# Tuning a nanobody against an SseB N-terminal domain protein

The target is an SseB protein N-terminal domain-containing protein from Leucobacter, possibly just one domain of it. The site combines loops with neighbouring strands and a helix.

Target sequence: MLNDPLHDTSGLRGARARAGRAAAANARGRDPQRIVPPLLYLPVRLLPDGSRIAERLRTTDERVALLAFTALDRLVGSCGPSQAWAVVEVVALDALQAEQPFDLVAFDPDIPIELLGGGRLS

Starting nanobody: QVQLVESGGGSVQAGGSLRLSCAASGRTYLLQAMAWFRQAPGKERENVAVIRWNNGRTYYAESVKGRFTISRDNAKNTVYLQMNSLKPEDTAVYYCAASDRLSDNYNLEEVYDYWGQGTQVTVSS

Co-folded model of the target and the binder:
Amino acid sequence: MLNDPLHDTSGLRGARARAGRAAAANARGRDPQRIVPPLLYLPVRLLPDGSRIAERLRTTDERVALLAFTALDRLVGSCGPSQAWAVVEVVALDALQAEQPFDLVAFDPDIPIELLGGGRLS
Amino acid sequence: QVQLVESGGGSVQAGGSLRLSCAASGRTYLLQAMAWFRQAPGKERENVAVIRWNNGRTYYAESVKGRFTISRDNAKNTVYLQMNSLKPEDTAVYYCAASDRLSDNYNLEEVYDYWGQGTQVTVSS
Repeated sequence: MLNDPLHDTSGLRGARARAGRAAAANARGRDPQRIVPPLLYLPVRLLPDGSRIAERLRTTDERVALLAFTALDRLVGSCGPSQAWAVVEVVALDALQAEQPFDLVAFDPDIPIELLGGGRLS
Repeated sequence: QVQLVESGGGSVQAGGSLRLSCAASGRTYLLQAMAWFRQAPGKERENVAVIRWNNGRTYYAESVKGRFTISRDNAKNTVYLQMNSLKPEDTAVYYCAASDRLSDNYNLEEVYDYWGQGTQVTVSS
């Protein structure tokens, strides 16, 4: 059963956020729900100075989405086998937001093929 | 972690319009959906409309389709319910709700952990 955080990929315009300092039933609730896990896998970009920034994408309604994956195999499947990544605690997302602003977290997003290359986000 | 404040309720004649607002604050970047529910006297609370946080997709109860519109102002983290062609049957306490759960069914009350205090809408004949 789909959680639909990924459907808004139509707003991705091939732009990737850069390191500017500058994106989270039935009668008794028998409908399946997934809990957001305490740890997330974030695709990152390695900058020339050796620092890393989290990948963010713009939605169709002009918001900035932080890309996050609930499991590493989902990150690799969506971004590719050469995609660099980091693990972040959900409780630390406020601190990440202060360093790299974002408006929402996209969980387990499908990445449009035009944003991929060389086994990673381009 | 998320606080919701509703406003915009009141009394109106049948056929009239009202707009409800719900401002969300706190860790809103984890939200998956916001919704309006209503509870008429002597009845169970029911879903009225849902808006998905990521893609803006909307759902409406059959009794309100074509008359009510849920929308979002991203700059203010505020959700609206525009209620047109109001009927006496729309009289209820309206509740804003928000969910940070990953679910297939955001019309279900159980999915929502964050609730406003409710605002009264009264539609007179």

All structures and binding effects here come from a computer model, not from measurement. Numbering runs sequentially along each chain, without an antibody scheme. Every mutation is in the nanobody, and each design is compared with its parent, the best design so far.

## 1. Asn54Asp

Problem: Asn54 in CDR2 rests against target Leu104. What does the negative charge of Asn54Asp do?

Solution: Predicted binding is essentially unchanged, and the parent stays. The nanobody shifts, trading that packing for a backbone hydrogen bond to target Arg63, perhaps an even exchange.

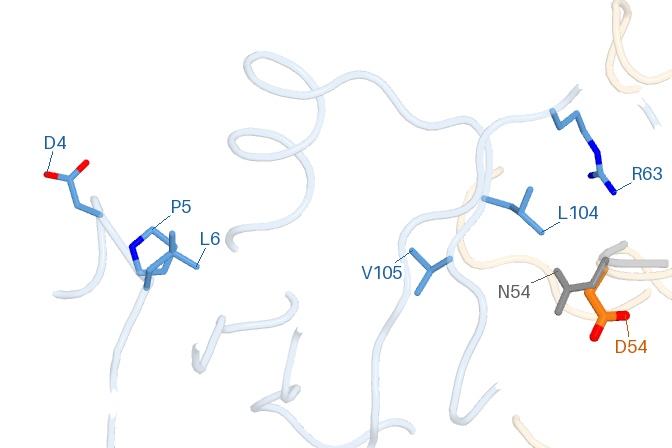
Asn54Asp near target Arg63 and Leu104, with the old side chain gray, the new one orange and target residues blue. Only one of the repeated predictions is pictured each time, with dashes for its possible hydrogen bonds; the text counts only contacts that most of the models share.

## 2. Thr28Phe/Glu110His

Problem: Thr28 in CDR1 has no stable contact, while Glu110 in CDR3 grazes target Arg28, Gly29 and Gln33. How does Thr28Phe/Glu110His fare?

Solution: It ranks lower. In an altered pose, Phe28 brushes target Asp103, and His110 packs against and hydrogen-bonds to target Gln33. These added contacts don't explain the decline.

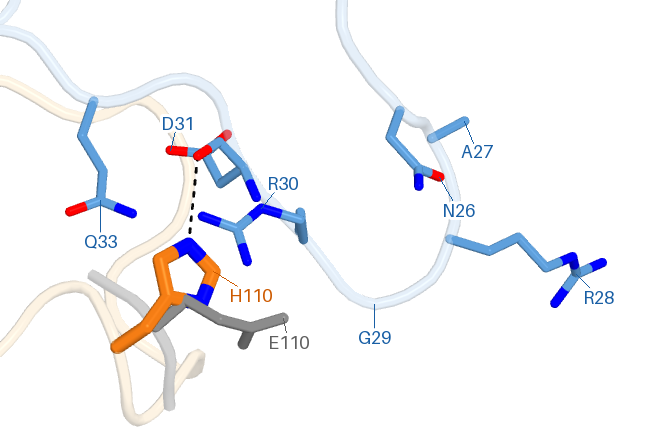
Glu110His beside target Arg28, Gly29 and Gln33.

## 3. Leu102Phe/Ser103Tyr

Problem: In CDR3, Leu102 pairs backbones with target Arg34 and lies against Arg34, Val36 and Phe107. Ser103 hydrogen-bonds to target Asp31. What follows from Leu102Phe/Ser103Tyr?

Solution: Predicted binding is far weaker, and the nanobody cannot be placed reliably. One or both rings may be too bulky here.

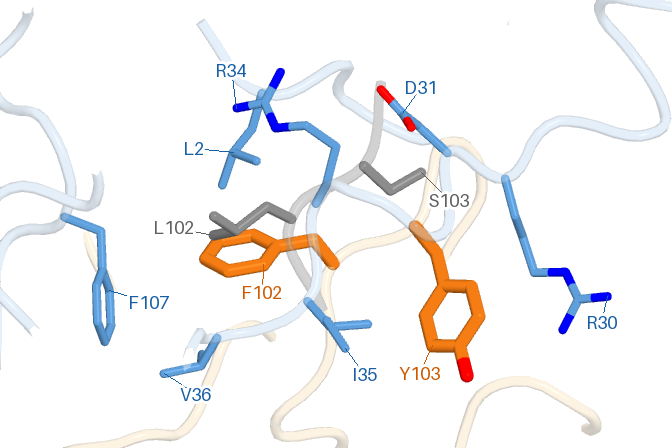
Leu102Phe/Ser103Tyr among target Asp31, Arg34, Val36 and Phe107.

## 4. Leu30Arg/Tyr106Phe

Problem: Leu30 in CDR1 leans on target Phe107, and Tyr106 in CDR3 has no regular partner. What does Leu30Arg/Tyr106Phe do?

Solution: Predicted affinity is lower. The nanobody moves, and its Arg30 hydrogen-bonds to the target Val90 backbone while its Arg27 loses that bond. The arginines may compete, though neither mutation is tested alone.

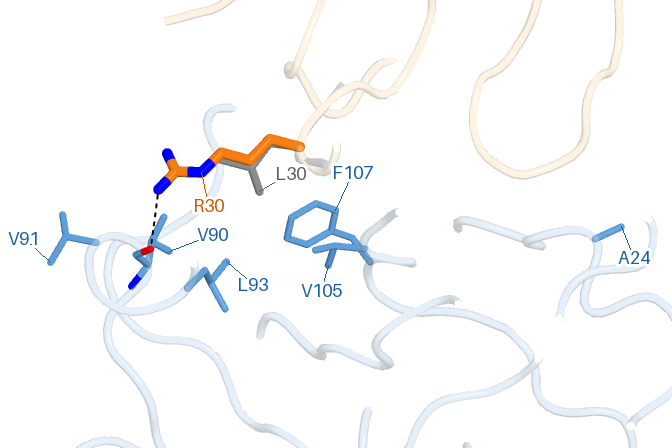
Leu30Arg near target Val90 and Phe107.

## 5. Tyr114Lys

Problem: Tyr114 in CDR3 makes no lasting target contact. Does Tyr114Lys matter?

Solution: Predicted binding is reduced. The pose changes, but lysine also finds no partner, so contacts offer no explanation.

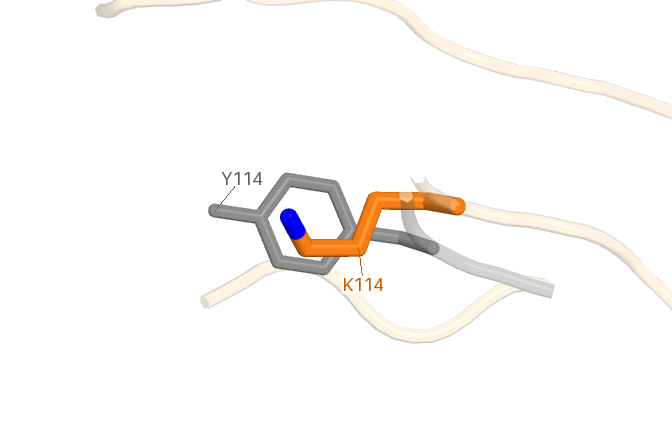
Tyr114Lys, with no target residue close enough to draw.

## 6. Asp104Tyr/Glu110Thr

Problem: In CDR3, Asp104 skims target Asp31, and Glu110 skims target Arg28, Gly29 and Gln33. What happens when Asp104Tyr/Glu110Thr removes both charges?

Solution: This is a much poorer predicted binder. No trustworthy pose emerges, leaving the cause unclear.

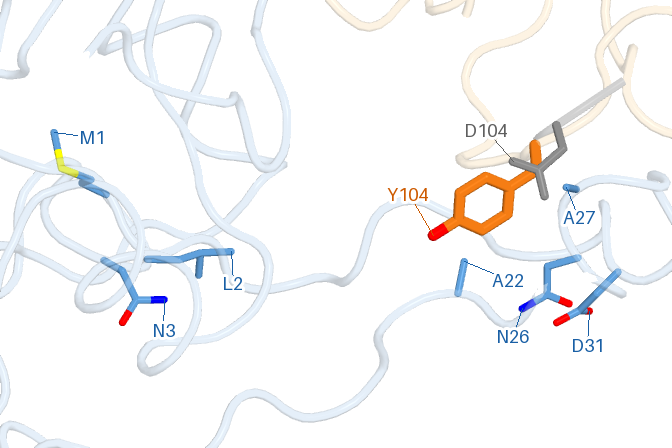
Asp104Tyr near target Asn26, Ala27 and Asp31.

## 7. Asp100Thr

Problem: Asp100 in CDR3 lightly contacts target Val36. How does Asp100Thr compare?

Solution: Predicted affinity is higher, and this becomes the parent. The pose adjusts, with Thr100 still only brushing target Val36. A neutral side chain may suit that hydrophobic neighbour better than a charged one.

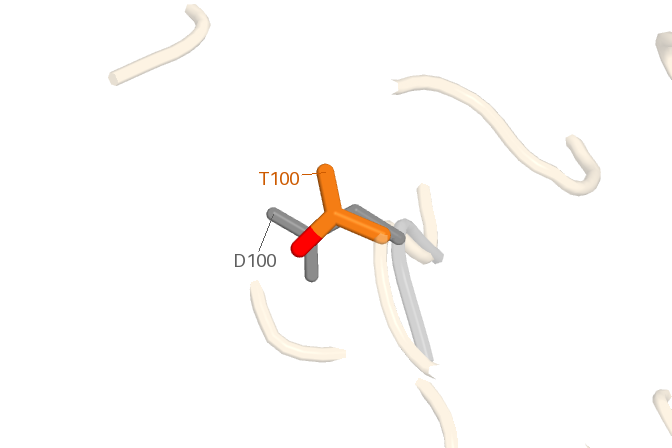
Asp100Thr, with no target residue near enough to show.

## 8. Asn54Asp

Problem: Asn54 now has both packing with target Leu104 and a backbone hydrogen bond to target Arg63. What does Asn54Asp do in this setting?

Solution: Predicted binding is about unchanged, so the parent stands. Asp54 only grazes target Thr59, Arg63 and Leu104, while nanobody Tyr29 and Leu30 lose packing with target Val105 and Phe107, respectively. The ranking doesn't reflect these losses.

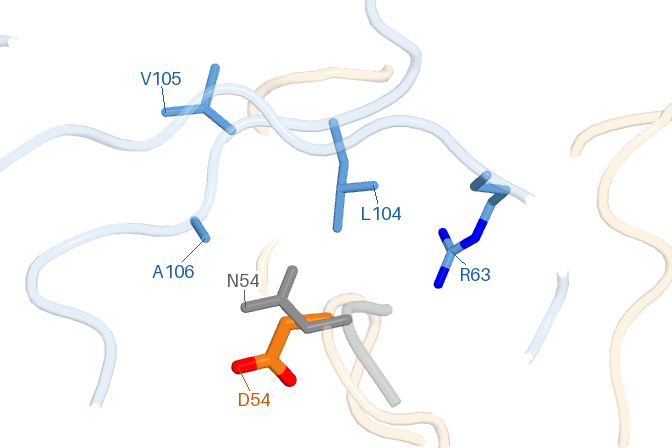
Asn54Asp beside target Arg63, Leu104 and Val105.

## 9. Leu30Ile/Leu108Pro

Problem: Leu30 meets target Phe107, and Leu108 in CDR3 sits against target Asp31. Where does Leu30Ile/Leu108Pro rank?

Solution: It ranks far lower. Neither new residue holds a contact in the shifted complex, and nanobody Ser103 swaps its bond to target Asp31 for packing against Gln33. Proline may distort CDR3, or isoleucine's branching may fit poorly.

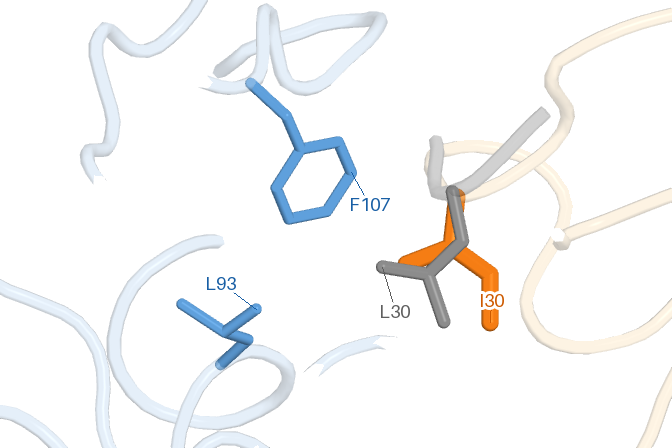
Leu30Ile near target Leu93 and Phe107.

## 10. Asn54Asp/Leu108Phe/Val111Lys

Problem: Asn54 contacts target Arg63 and Leu104, Leu108 rests on target Asp31, and Val111 in CDR3 just reaches target Gln33. What comes of Asn54Asp/Leu108Phe/Val111Lys?

Solution: Predicted binding is stronger, and all three carry forward. Asp54 keeps the backbone bond to target Arg63, Phe108 lies against target Arg30, and Lys111 forms a salt bridge with target Asp31 and packs against Gln33. Since Asn54Asp alone is neutral, the CDR3 pair probably supplies the gain.

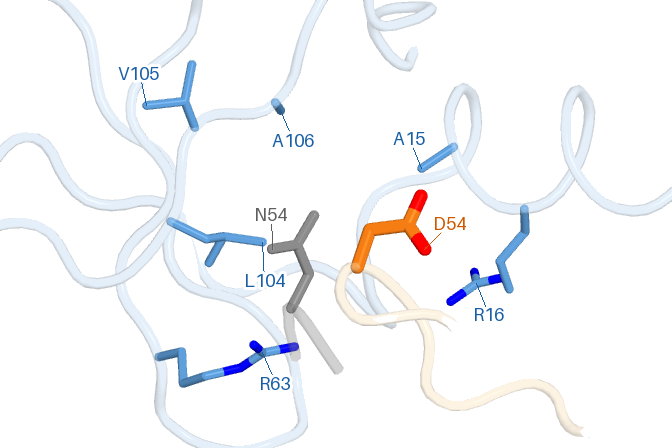
Asn54Asp with target Arg63 and Leu104.

## 11. Tyr29Arg/Phe108Met

Problem: Tyr29 in CDR1 nestles among target Leu93, Gln97, Phe102, Leu104 and Val105, hydrogen-bonding to Asp94 and pairing backbones with Val105. Nanobody Phe108 contacts target Arg30. How does Tyr29Arg/Phe108Met fare?

Solution: Predicted affinity is far lower, with no dependable pose. Arginine probably cannot replace tyrosine's ring in this largely hydrophobic pocket, although Phe108Met may contribute.

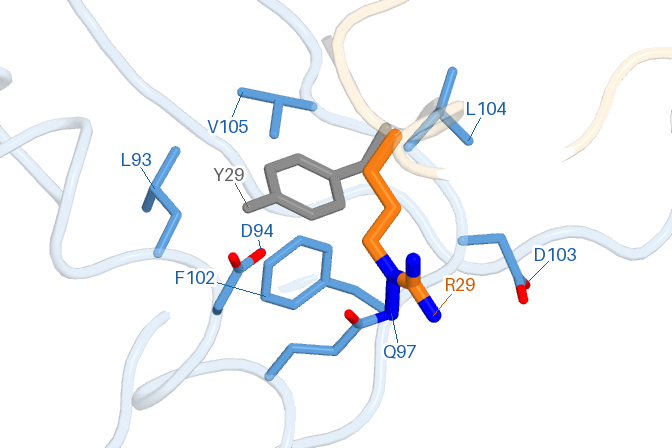
Tyr29Arg among target Leu93, Asp94, Gln97 and Val105.

## 12. Ser103Asn/Lys111Thr

Problem: Ser103 hydrogen-bonds to target Asp31, while Lys111 makes a salt bridge there and lies against target Gln33. What does Ser103Asn/Lys111Thr change?

Solution: Predicted binding is improved, giving a new parent. After a shift, Asn103 hydrogen-bonds to the backbones of target Pro32 and Arg34, while Thr111 merely brushes target Gln33. Nanobody Leu30 also regains packing with target Phe107, lost in design 10. These gains may outweigh the missing salt bridge.

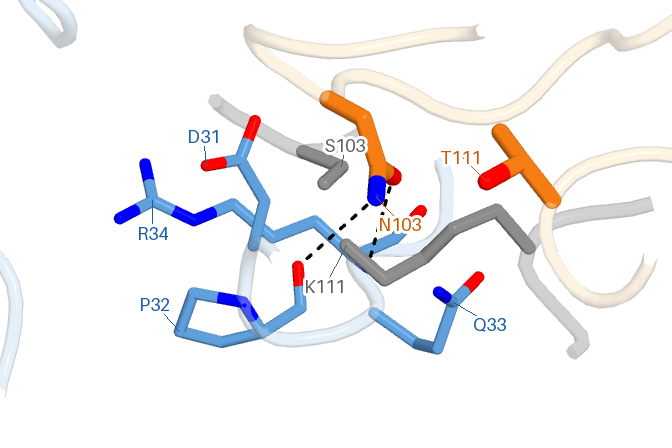
Ser103Asn/Lys111Thr along target Asp31, Pro32, Gln33 and Arg34.

## 13. Thr111Leu

Problem: Thr111 has only a glancing contact with target Gln33. What about the larger, nonpolar side chain of Thr111Leu?

Solution: Predicted binding is weaker. Leu111 has no stable partner, and nanobody Asn103 loses its bonds to the target backbone as the pose moves, a plausible indirect cost.

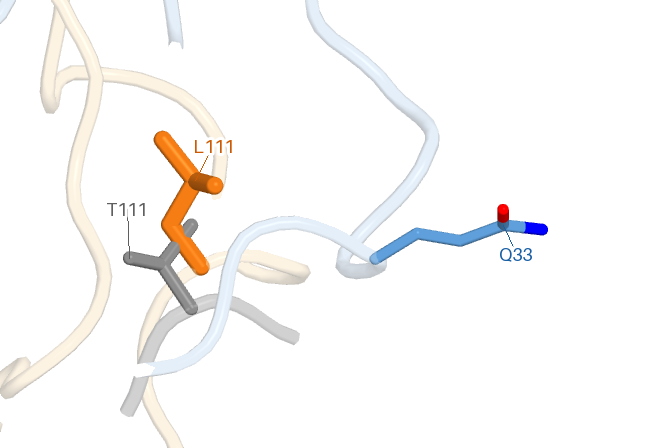
Thr111Leu beside target Gln33.

## 14. Asp104Ser

Problem: Asp104 hydrogen-bonds through its backbone to target Asp31, placing like charges close together. What does Asp104Ser do?

Solution: It ranks about level, and the parent is kept. In the adjusted pose, Ser104 grazes target Arg34, and nanobody Asn103 loses its bond to target Pro32. Lost bonding may offset the relief from repulsion.

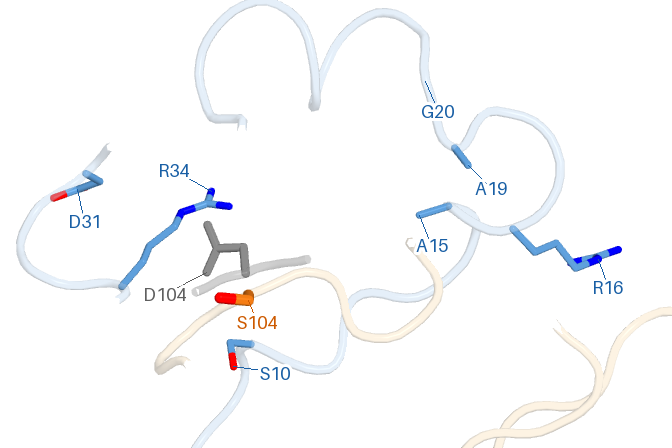
Asp104Ser near target Asp31 and Arg34.

## 15. Arg57Trp/Glu110Asn/Thr111Leu

Problem: Arg57 in CDR2 skims target Leu6, Glu110 now forms a salt bridge with target Arg30, and Thr111 brushes target Gln33. How does Arg57Trp/Glu110Asn/Thr111Leu compare?

Solution: Predicted binding is greatly reduced. The nanobody repositions, leaving Trp57 without a steady partner, Asn110 against target Arg30 and Leu111 against target Gln33. Losing the salt bridge may add to the cost seen with Thr111Leu alone.

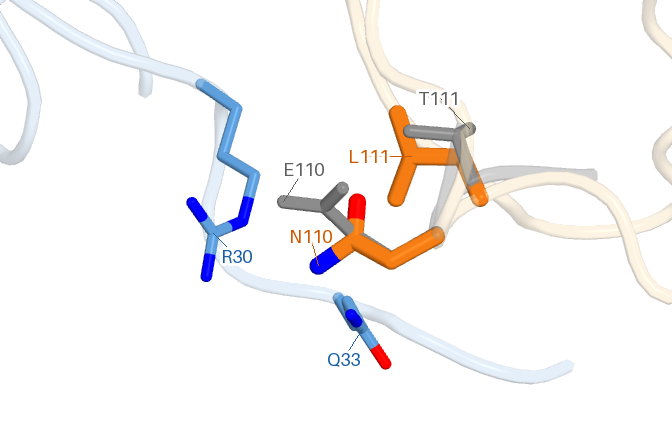
Glu110Asn/Thr111Leu beside target Arg30 and Gln33.

## 16. Asn105Tyr

Problem: The backbone of Asn105 in CDR3 hydrogen-bonds to target Asp31. What is the effect of Asn105Tyr?

Solution: The result is a poorer predicted binder. Tyr105 holds no contact in the changed pose, and nanobody Asn103 loses its bonds to target Pro32 and Arg34. Asparagine at 105 may support the loop's shape.

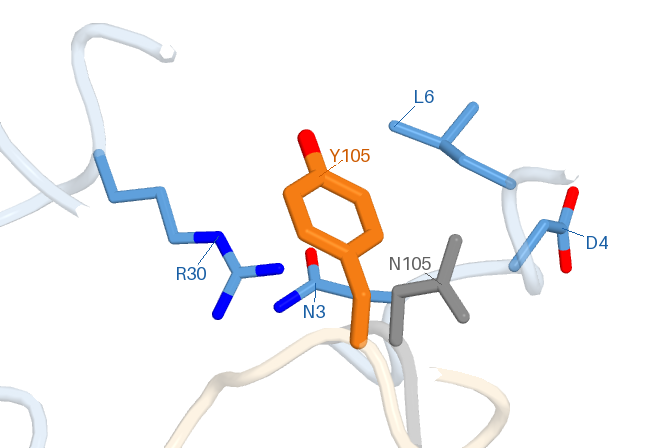
Asn105Tyr near target Leu6 and Arg30, with the old nanobody laid onto the new pose.

## 17. Thr28Arg/Asn103Ser/Asn105Ile

Problem: Thr28 grazes target Asp103, while nanobody Asn103 bonds to target Pro32 and Arg34, and Asn105 to target Asp31. Where does Thr28Arg/Asn103Ser/Asn105Ile land?

Solution: Predicted affinity is much lower. The nanobody shifts, its Arg28 and Ile105 lack stable contacts, and Ser103 only skims target Gln33. The Glu110 salt bridge to target Arg30 also goes, suggesting a broad loosening of CDR3.

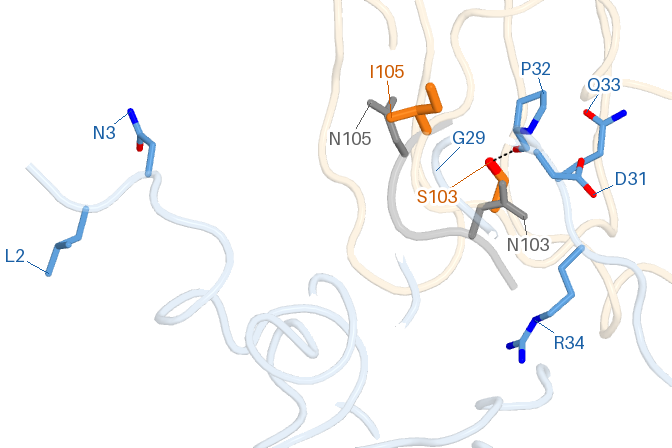
Asn103Ser/Asn105Ile near target Asp31, Pro32, Gln33 and Arg34.

## 18. Arg101Ser

Problem: Arg101 in CDR3 lightly contacts target Gln33, Arg34 and Ile35. What does shortening it with Arg101Ser do?

Solution: The design ranks lower. In a shifted pose, Ser101 hydrogen-bonds to and rests against target Gln33, so the contacts don't account for the drop.

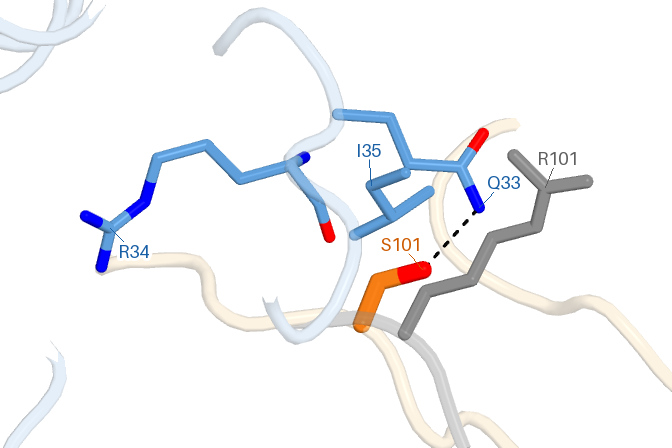
Arg101Ser beside target Gln33, Arg34 and Ile35.

## What this target wants

Design 12 is the best overall, carrying Asn54Asp/Asp100Thr/Ser103Asn/Leu108Phe/Val111Thr. Its predicted binding is far stronger than the starting nanobody's, and its interface is confidently modelled.

Final sequence: QVQLVESGGGSVQAGGSLRLSCAASGRTYLLQAMAWFRQAPGKERENVAVIRWDNGRTYYAESVKGRFTISRDNAKNTVYLQMNSLKPEDTAVYYCAASTRLNDNYNFEETYDYWGQGTQVTVSS

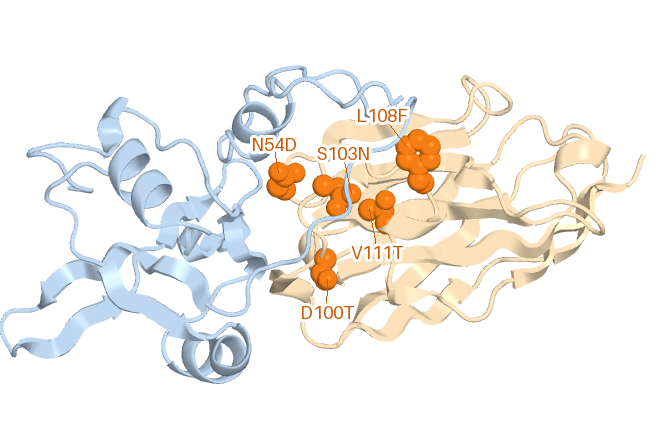
The final complex, with the target pale blue, the nanobody pale orange and side chains that differ from the start as orange spheres.

In CDR1, the predictions favor keeping Tyr29 in the pocket around target Leu93 and Val105, Arg27 paired with target Asp94, and Leu30 against target Phe107. CDR2 holds target Arg63 through backbone bonds, and position 54 accepts asparagine or aspartate. Framework Arg72 and Asn74, never varied, engage target Asp61.

In CDR3, they favor neutral threonine at 100, leucine at 102 against target Val36 and Phe107, and asparagines at 103 and 105 for hydrogen bonds along the target's Asp31 to Arg34 loop. Aromatic Phe108 and acidic Glu110 meet target Arg30, and threonine is preferred to leucine at 111.

The predictions argue against arginine at nanobody positions 29 or 30, proline at 108 and aromatic rings across 102 to 105, though most of that evidence comes from combined mutations. They also favor retaining Arg101 and Tyr114: a residue with little target contact is not necessarily free to change.